How does an antibody grip a helix on which greasy leucine and isoleucine side chains lie among positively charged lysines? It has to cover the hydrophobic surface while compensating any charges it takes out of water. That is the problem posed by this site on a prevent-host-death family protein from Desulfovibrionaceae.

Target sequence: MVFKESVILAIKLARKQQRELVVGRQEGRWEIMPLDDSRSDQLSPSLIVTGDGIKYPEDEDLFARLVAEGA

Starting antibody Fv: VH: QVQLVQSGAEVKKPGASVKVSCKASGYTFTDYDIHWVRQAPGQGLEWMGWIFIDDGDTNYAQKVQGRVTMTADTSTSTAYMDLRSLRSDDTAVYYCAREDDDMILDVWGQGTTVTVSS VL: DIVMTQTPLSLSVTPGQPASISCKSSQSLVFSDGFVSLYWYLQKPGQPPQLLIYEGSKRASGVPDRFSGSGSGTDFTLKISRVEAEDVGIYYCMQFRRLPITFGQGTKVEIK

The predicted pose of the binder on its target:
């Protein structure tokens, strides 16, 4: 699953669960998990989503770069 | 009476394009997303992609990336799937399906048979 | 891609007898918060797929209680406690844990 797909799926899941989720890289894969998952600090790079999209404006540059790289 | 009604059967030659329509009724079209799934004769189900109806954003399966375009017309509550450069192995029944807030494909269209033959 | 493997691929069942269908995924279908993204569909002859089970074990509205889903992680089972003539068709498991969405090969259930 490529980065953009992971973010889109995470937004759908965040909407369903009414909570914030982290999308991040671990062991060559994009993972989706809650902020309070103990493994979330192992994700790098990472960003946070809500049911409305990417939570923090500063993560928009990271999103755009990773999409452009085909990650 | 939530309903998805699809356009009729199509017969095409290799290299042509097909555009299948999926008209929604009985619900607020922009509140739900539309997936497309196909089924070759005697075969299983293959997901092709989805479209977010509210903003028109799409996500396609890699196998059809570059040949498919999914669109929606909110004024007519109709989703479309356009598949180009048809091959004989694109012969299938094509379904549209609605996704609810719980990530469930809960309502399916009746299917549209597309036959691609020389 | 997550590979979904169903067994058996075909069942011939005496009416009133139980049936059991296995679905195994190549990766866990469970999100870290416990949400299970595993679905069962029935495709009756000449019809589109219809939802039977979601979240691995929850019956969709209007689905008889003779249908039950169970399992976790990568191993899931659909059971029909007493097969009826109207249950004939092809049963598919589906995952929505990762894109692309993928389906099992299908299990054809027939009455003998």
């Amino acid at each position: 699953m490529v980065f953009k797909e992971s973010v889109i799926l995470a937004i759908k899941l965040a909407r369903k669960q009414q909570r914030e989720l982290v999308v991040g890289r671990q062991e060559g894969r994009w993972e989706i998990m809650p902020l309070d998952d103990s493994r979330s600090d192992q994700l790098s790079p990472s960003l946070i989503v809500t049911g409305d999209g990417i939570k923090y404006p500063e993560d928009e540059d990271l999103f755009a770069r990773l999409v452009a790289e085909g990650a | 009476q939530v309903q998805l009604v699809q356009s009729g059967a199509e017969v095409k030659k290799p290299g042509a394009s097909v555009k299948v329509s999926c008209k929604a009724s009985g619900y607020t079209f922009t509140d739900y997303d539309i997936h497309w799934v196909r089924q070759a004769p005697g075969q299983g189900l293959e997901w092709m992609g989805w479209i977010f109806i509210d903003d028109g954003d799409t996500n396609y399966a890699q196998k059809v990336q570059g040949r498919v375009t999914m669109t929606a017309d909110t004024s007519t509550s109709t989703a479309y799937m356009d598949l180009r450069s048809l091959r004989s192995d694109d012969t299938a029944v094509y379904y549209c399906a609605r996704e609810d807030d719980d990530m469930i494909l809960d309502v399916w269209g009746q299917g549209t048979t597309v036959t691609v033959s020389s | 891609d997550i590979v979904m493997t169903q067994t058996p691929l075909s069942l011939s069942v005496t009416p009133g007898q139980p049936a059991s269908i296995s679905c195994k995924s190549s990766q866990s279908l469970v999100f870290s918060d416990g949400f299970v993204s595993l679905y069962w569909y029935l495709q009756k002859p000449g019809q589109p797929p219809q939802l039977l089970i979601y979240e691995g074990s929850k019956r969709a509205s209007g689905v008889p209680d003779r249908f039950s889903g169970s399992g976790s992680g990568t191993d899931f089972t659909l059971k029909i406690s007493r097969v009826e003539a109207e249950d004939v068709g092809i049963y598919y498991c589906m995952q929505f844990r990762r894109l692309p969405i993928t389906f099992g090969q299908g299990t054809k259930v027939e009455i003998k």

All structures and binding effects here come from a computer model's assessment of the interface, not from measurement. Numbering runs sequentially along each chain, and residues without a heavy-chain or light-chain label belong to the target. Each round alters the template, the best design so far, and is compared with it.

Problem: What follows from changing heavy-chain Asn59 to Arg and light-chain Leu99 to His?

Solution: The pair ranks about the same, so the template stays. Light-chain Leu99, in CDR-L3, originally rests against target Met1 and Glu5. The variant docks differently, with both new side chains at Gln18 and the CDR-H2 arginine also close to the like charge of Arg19.

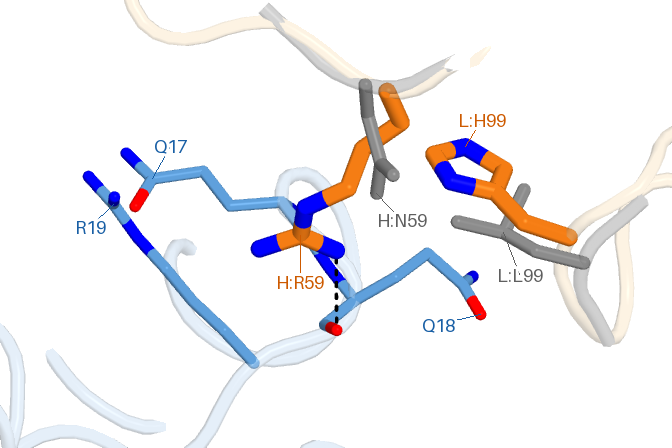
Light-chain Leu99 to His and heavy-chain Asn59 to Arg, with old side chains gray, new ones orange, and target Gln17, Gln18 and Arg19 blue. Dashes in these pictures mark polar contacts in a single prediction; the description keeps to bonds found in a majority of the models.

Problem: How does light-chain Phe35 to Val, in CDR-L1, fare?

Solution: It ranks worse and is set aside. The ring lies against target Leu13 and Lys16, which a short valine may struggle to reach. The variant's placement is too uncertain to confirm this.

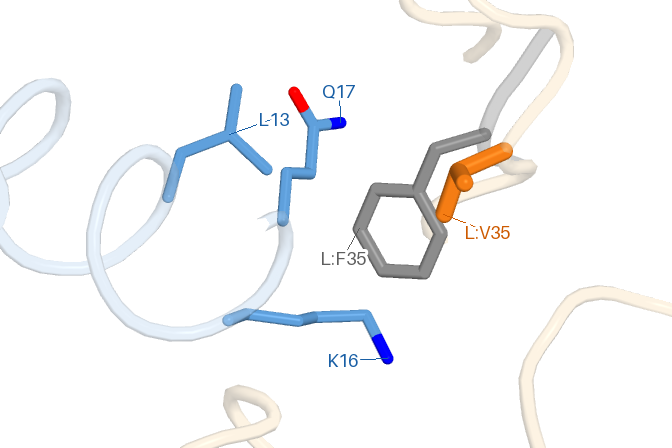
Light-chain Phe35 to Val, overlaid on the template's pose near target Leu13, Lys16 and Gln17.

Problem: What about light-chain Phe31 to Lys, in the same loop?

Solution: This is a large predicted loss. Phenylalanine covers target Leu13, whereas with lysine the model finds no reliable arrangement. A positive charge probably suits neither that leucine nor its basic surroundings.

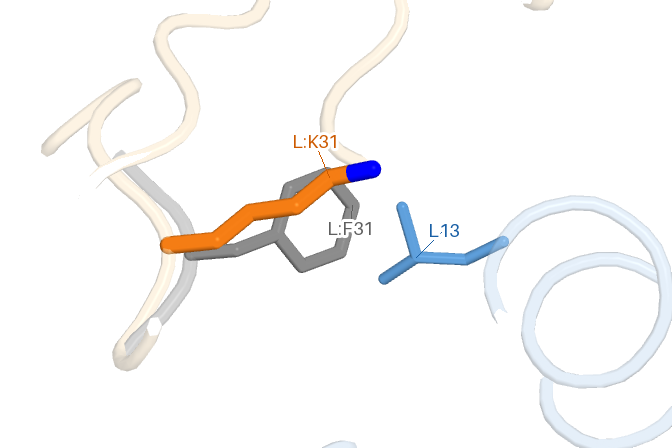
Light-chain Phe31 to Lys, overlaid on the template's pose beside target Leu13.

Problem: Light-chain Phe96 to Tyr adds a hydroxyl in CDR-L3. What is the effect?

Solution: The variant is predicted to bind much more tightly and becomes the template. Both rings sit against target Leu9, so that contact does not explain the gain. Adjustments elsewhere may contribute: heavy-chain Met103 reaches Lys16, and light-chain Ser32 meets Met33 and hydrogen-bonds to the Ile32 backbone, although a salt bridge to Arg19 disappears.

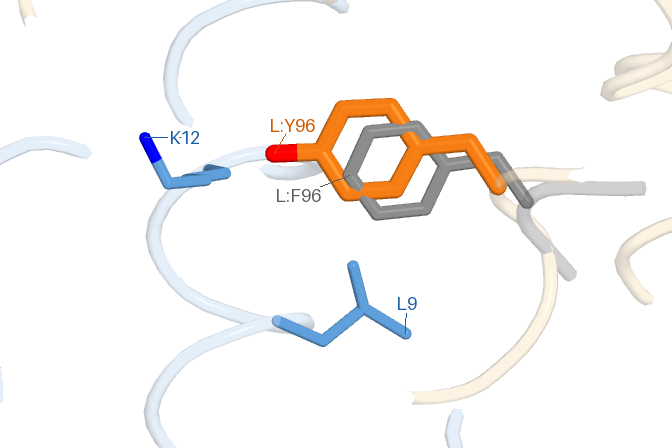
Light-chain Phe96 to Tyr, with target Leu9 and Lys12.

Problem: What happens when heavy-chain Met103 to Gly accompanies light-chain Leu99 to Phe?

Solution: By the model, this design is less likely to bind. The CDR-H3 methionine spans target Lys12, Leu13 and Lys16, while glycine only grazes Lys16. The new phenylalanine meets Leu9 in place of Met1 and Glu5. Lost packing is a plausible cause, but the two changes cannot be separated.

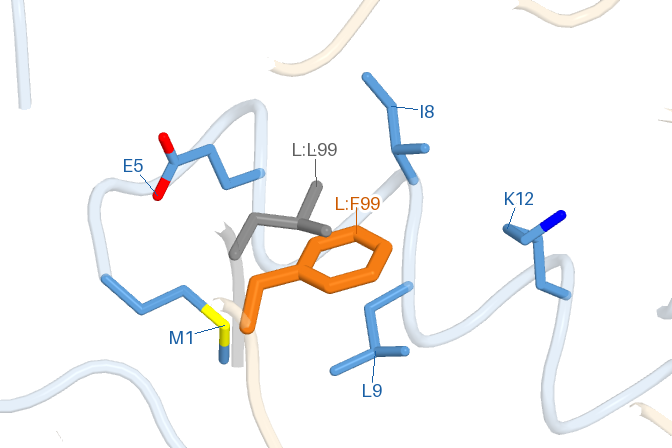
Light-chain Leu99 to Phe, near target Met1, Glu5 and Leu9.

Problem: How does heavy-chain Glu99 to Val, in CDR-H3, compare?

Solution: It ranks far worse. Glutamate lies along target Lys12 and pairs with its charge. Valine finds no lasting partner and the antibody docks differently, suggesting that this salt bridge helps position it.

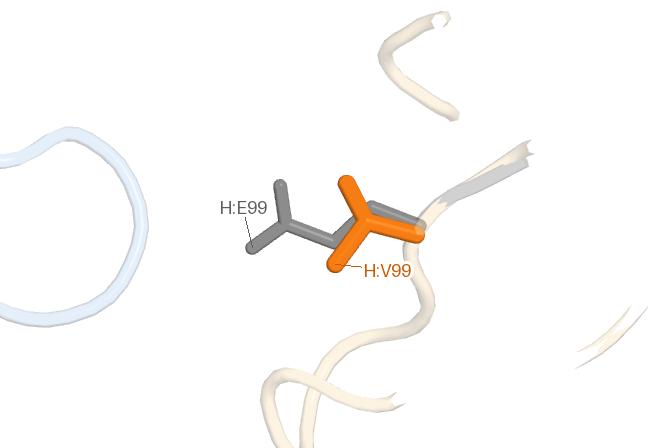
Heavy-chain Glu99 to Val, with no target residue near enough to draw.

Problem: What comes of heavy-chain Phe52 to Asp together with heavy-chain Asp101 to Gln?

Solution: The pair is predicted to be harmless, and the template stays. Aspartate gives up the CDR-H2 ring's contacts with target Ile8 and Lys12, while the glutamine, like its predecessor, only brushes Arg15 and Lys16. The ring may be dispensable, unless the second change masks its loss.

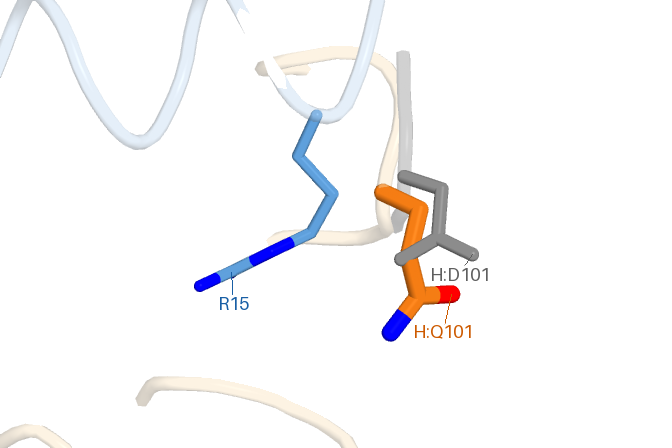
Heavy-chain Asp101 to Gln, beside target Arg15.

Problem: And heavy-chain Phe52 to Leu on its own?

Solution: This is a predicted gain and is carried forward. Leucine keeps the contact with target Ile8 but lets go of Lys12, and light-chain Ser32 leaves Ile32 and Met33. A smaller hydrophobic group may fit more comfortably, though the contacts alone do not account for the improvement.

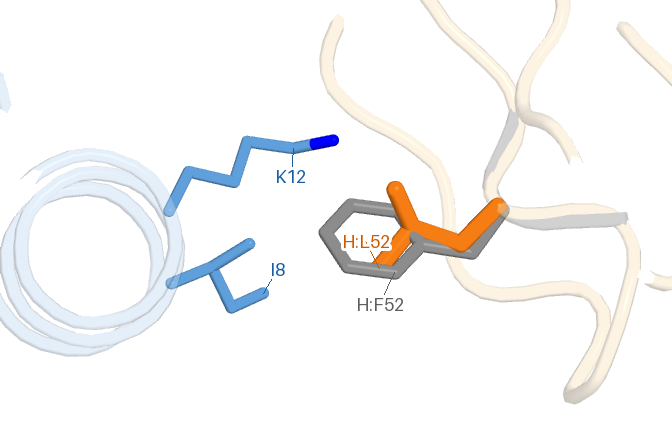
Heavy-chain Phe52 to Leu, with target Ile8 and Lys12.

Problem: What do heavy-chain Trp50 to Leu and light-chain Ser37 to Leu do together?

Solution: They rank better, and both enter the template. In CDR-H2, tryptophan's packing against target Ile8 and Lys12 vanishes, while the new CDR-L1 leucine just reaches Leu13. Backbone hydrogen bonds appear between heavy-chain Thr58 and Lys4, and between heavy-chain Asp102 and Lys16. The loops may settle better against the helix, but neither change can claim the credit alone.

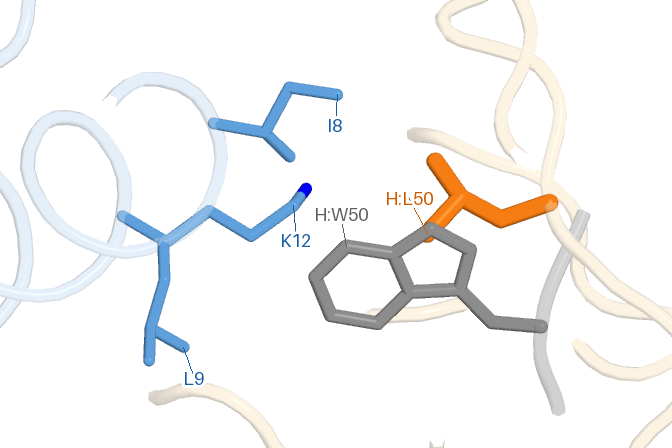
Heavy-chain Trp50 to Leu, near target Ile8, Leu9 and Lys12.

Problem: How does the site respond to heavy-chain Asp102 to Lys plus light-chain Phe35 to Arg?

Solution: Binding is predicted to be much weaker. The aspartate's salt bridge to target Lys16 is gone, as is the ring's packing against Leu13, Lys16 and Gln17, and the antibody sits differently. Two added positive charges near Lys16 probably repel it.

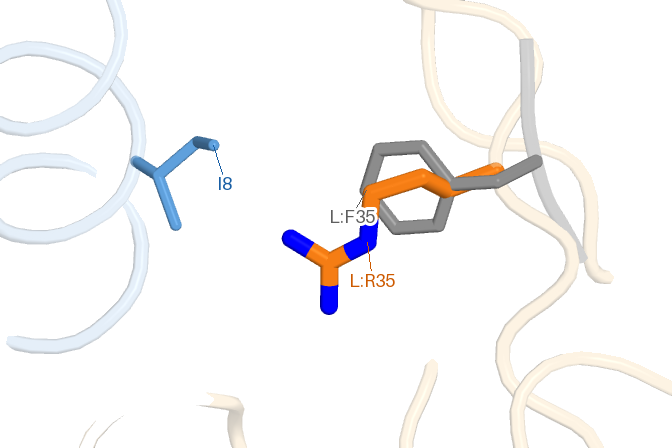
Light-chain Phe35 to Arg, shown in the variant's pose with target Ile8.

Problem: Where do heavy-chain Asp57 to Gly and light-chain Phe35 to Asp leave the design?

Solution: It ranks far below the template. The binding arrangement changes, and neither new residue holds the target. Losing the CDR-H2 salt bridge to Lys4 and putting a charge near hydrophobic Leu13 could each contribute.

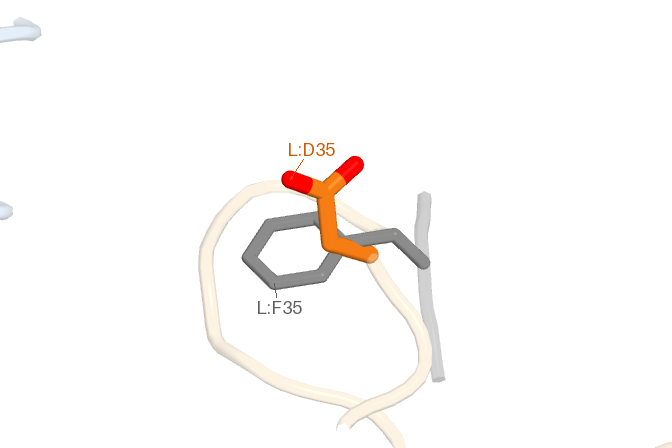
Light-chain Phe35 to Asp, with no target residue within drawing distance.

Problem: What results from heavy-chain Asp33 to Thr with light-chain Phe31 to Trp?

Solution: The combination is predicted to be very harmful. Threonine cannot keep the CDR-H1 salt bridge to target Lys12. The phenylalanine nestles among Leu13, Gln17, Leu21, Ile32 and Met33, whereas tryptophan meets Ile11 in a shifted complex. Lost charge, added bulk or both may be responsible.

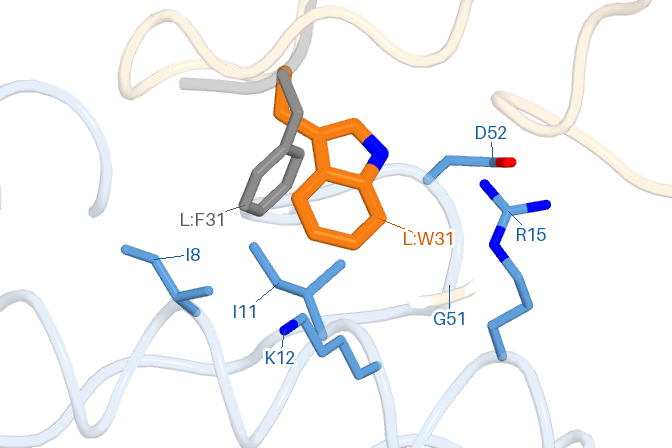
Light-chain Phe31 to Trp, shown in the variant's pose near target Ile8, Ile11, Lys12 and Arg15.

Problem: Heavy-chain Met103 to Ile exchanges one hydrophobic residue for another. How does it rank?

Solution: It ranks far worse. Flexible methionine stretches across target Lys12, Leu13 and Lys16, and isoleucine, branched near the backbone, may be unable to follow that path. The model offers no dependable structure to check this against.

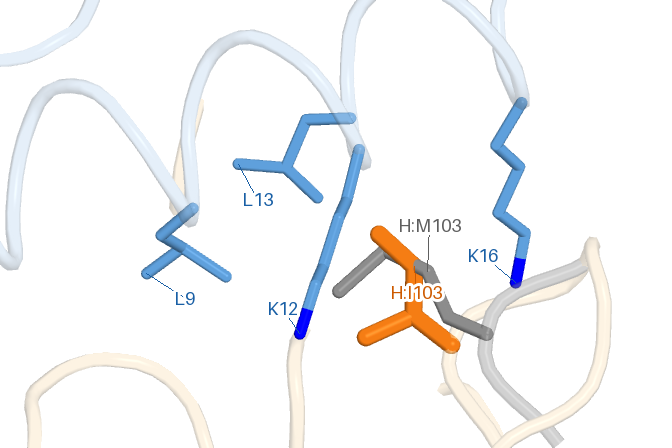
Heavy-chain Met103 to Ile, with target Leu9, Lys12, Leu13 and Lys16.

Problem: What does light-chain Phe31 to Leu do?

Solution: The variant is predicted to bind more weakly. Leucine retains target Leu13 but loses the ring's contacts with Gln17, Leu21, Ile32 and Met33. It appears too small to bridge the helix and the neighbouring strands.

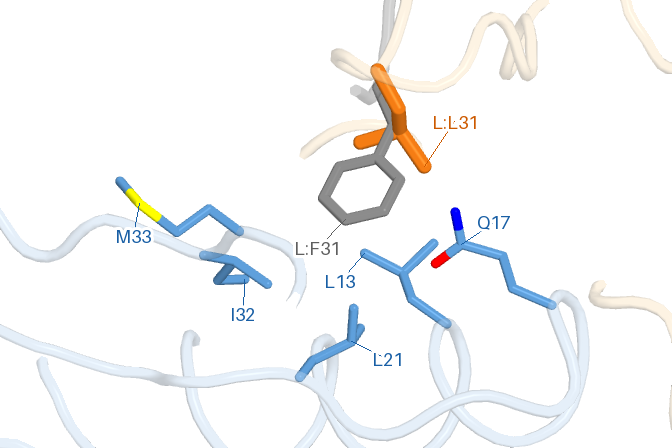
Light-chain Phe31 to Leu, among target Leu13, Gln17, Leu21, Ile32 and Met33.

Problem: What is the effect of heavy-chain Asp57 to Ala?

Solution: The model finds this design far less likely to bind. Alanine removes the carboxylate that pairs with target Lys4. That salt bridge is probably important, although the variant cannot be placed with confidence.

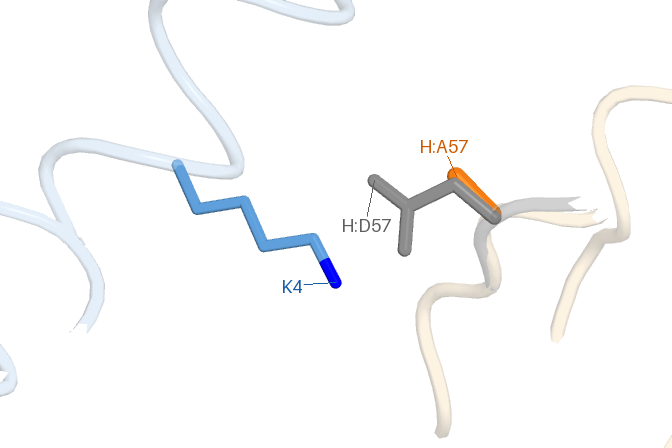
Heavy-chain Asp57 to Ala, overlaid on the template's pose beside target Lys4.

Problem: How about heavy-chain Asp57 to Glu alongside heavy-chain Met103 to Ile?

Solution: The predicted loss is large. No trustworthy pose shows what becomes of the bridge to target Lys4 or the packing around Leu13. Because the isoleucine alone already ranks far worse, this round says little about glutamate.

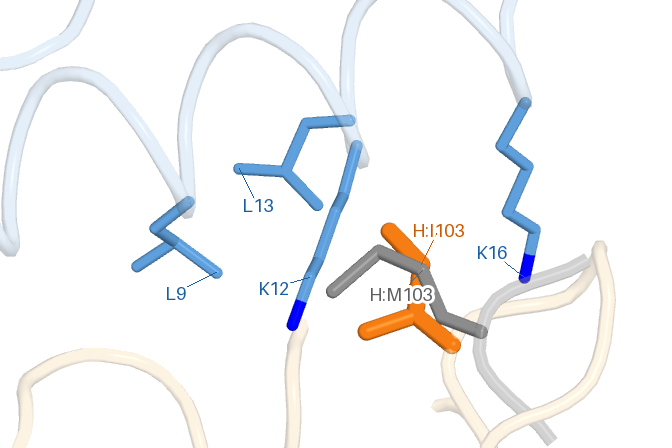
Heavy-chain Met103 to Ile, near target Leu9, Lys12, Leu13 and Lys16.

Problem: What happens with heavy-chain Asp101 to Thr and light-chain Phe35 to Val?

Solution: Together they are predicted to be helpful, and both are kept. Threonine lies against target Arg15, as aspartate does. Valine only skims Lys16 and Gln17, but light-chain Leu37 now meets Lys16 and light-chain Ser32 hydrogen-bonds to Gln17. The same valine ranks worse in the starting design, so its effect may depend on these neighbours, or the threonine may outweigh its cost.

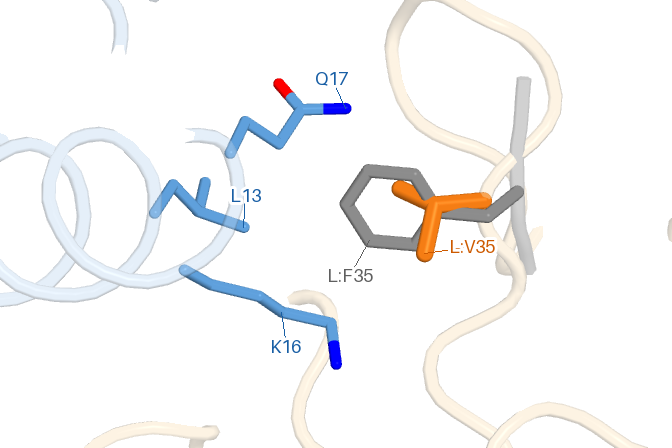
Light-chain Phe35 to Val, with target Leu13, Lys16 and Gln17.

This last template is the best design overall and ranks far better than the start. It carries heavy-chain Leu50, Leu52 and Thr101, and light-chain Val35, Leu37 and Tyr96.

Final sequence: VH: QVQLVQSGAEVKKPGASVKVSCKASGYTFTDYDIHWVRQAPGQGLEWMGLILIDDGDTNYAQKVQGRVTMTADTSTSTAYMDLRSLRSDDTAVYYCAREDTDMILDVWGQGTTVTVSS VL: DIVMTQTPLSLSVTPGQPASISCKSSQSLVFSDGVVLLYWYLQKPGQPPQLLIYEGSKRASGVPDRFSGSGSGTDFTLKISRVEAEDVGIYYCMQYRRLPITFGQGTKVEIK

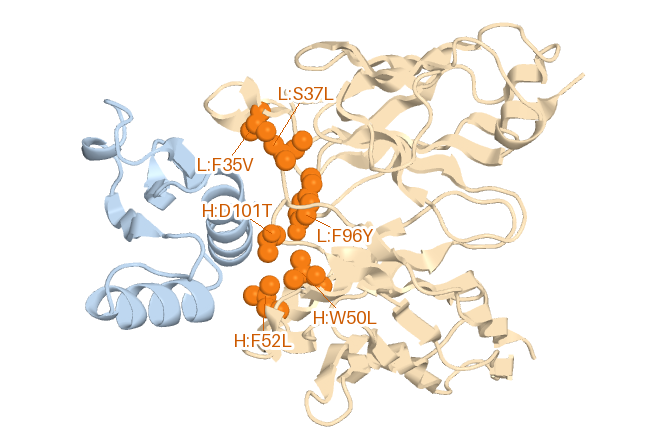
The final complex, with the target pale blue, the binder pale orange and side chains that differ from the start as orange spheres.

The predictions favor an acidic partner for each lysine along the target helix: heavy-chain Asp57 for Lys4, heavy-chain Asp33 and Glu99 for Lys12, and heavy-chain Asp102 with light-chain Glu55 for Lys16. Single changes support heavy-chain Asp57 and Glu99 most directly.

Between these charges, the model prefers particular shapes: light-chain Phe31 in the patch around Leu13, unbranched heavy-chain Met103 across the helix, light-chain Tyr96 on Leu9 and heavy-chain Leu52 on Ile8. Large rings at heavy-chain position 50 and light-chain position 35 appear optional in suitable combinations. The predictions argue against removing the lysines' acidic partners, placing charges beside Leu13, shrinking light-chain Phe31 or putting isoleucine in place of heavy-chain Met103.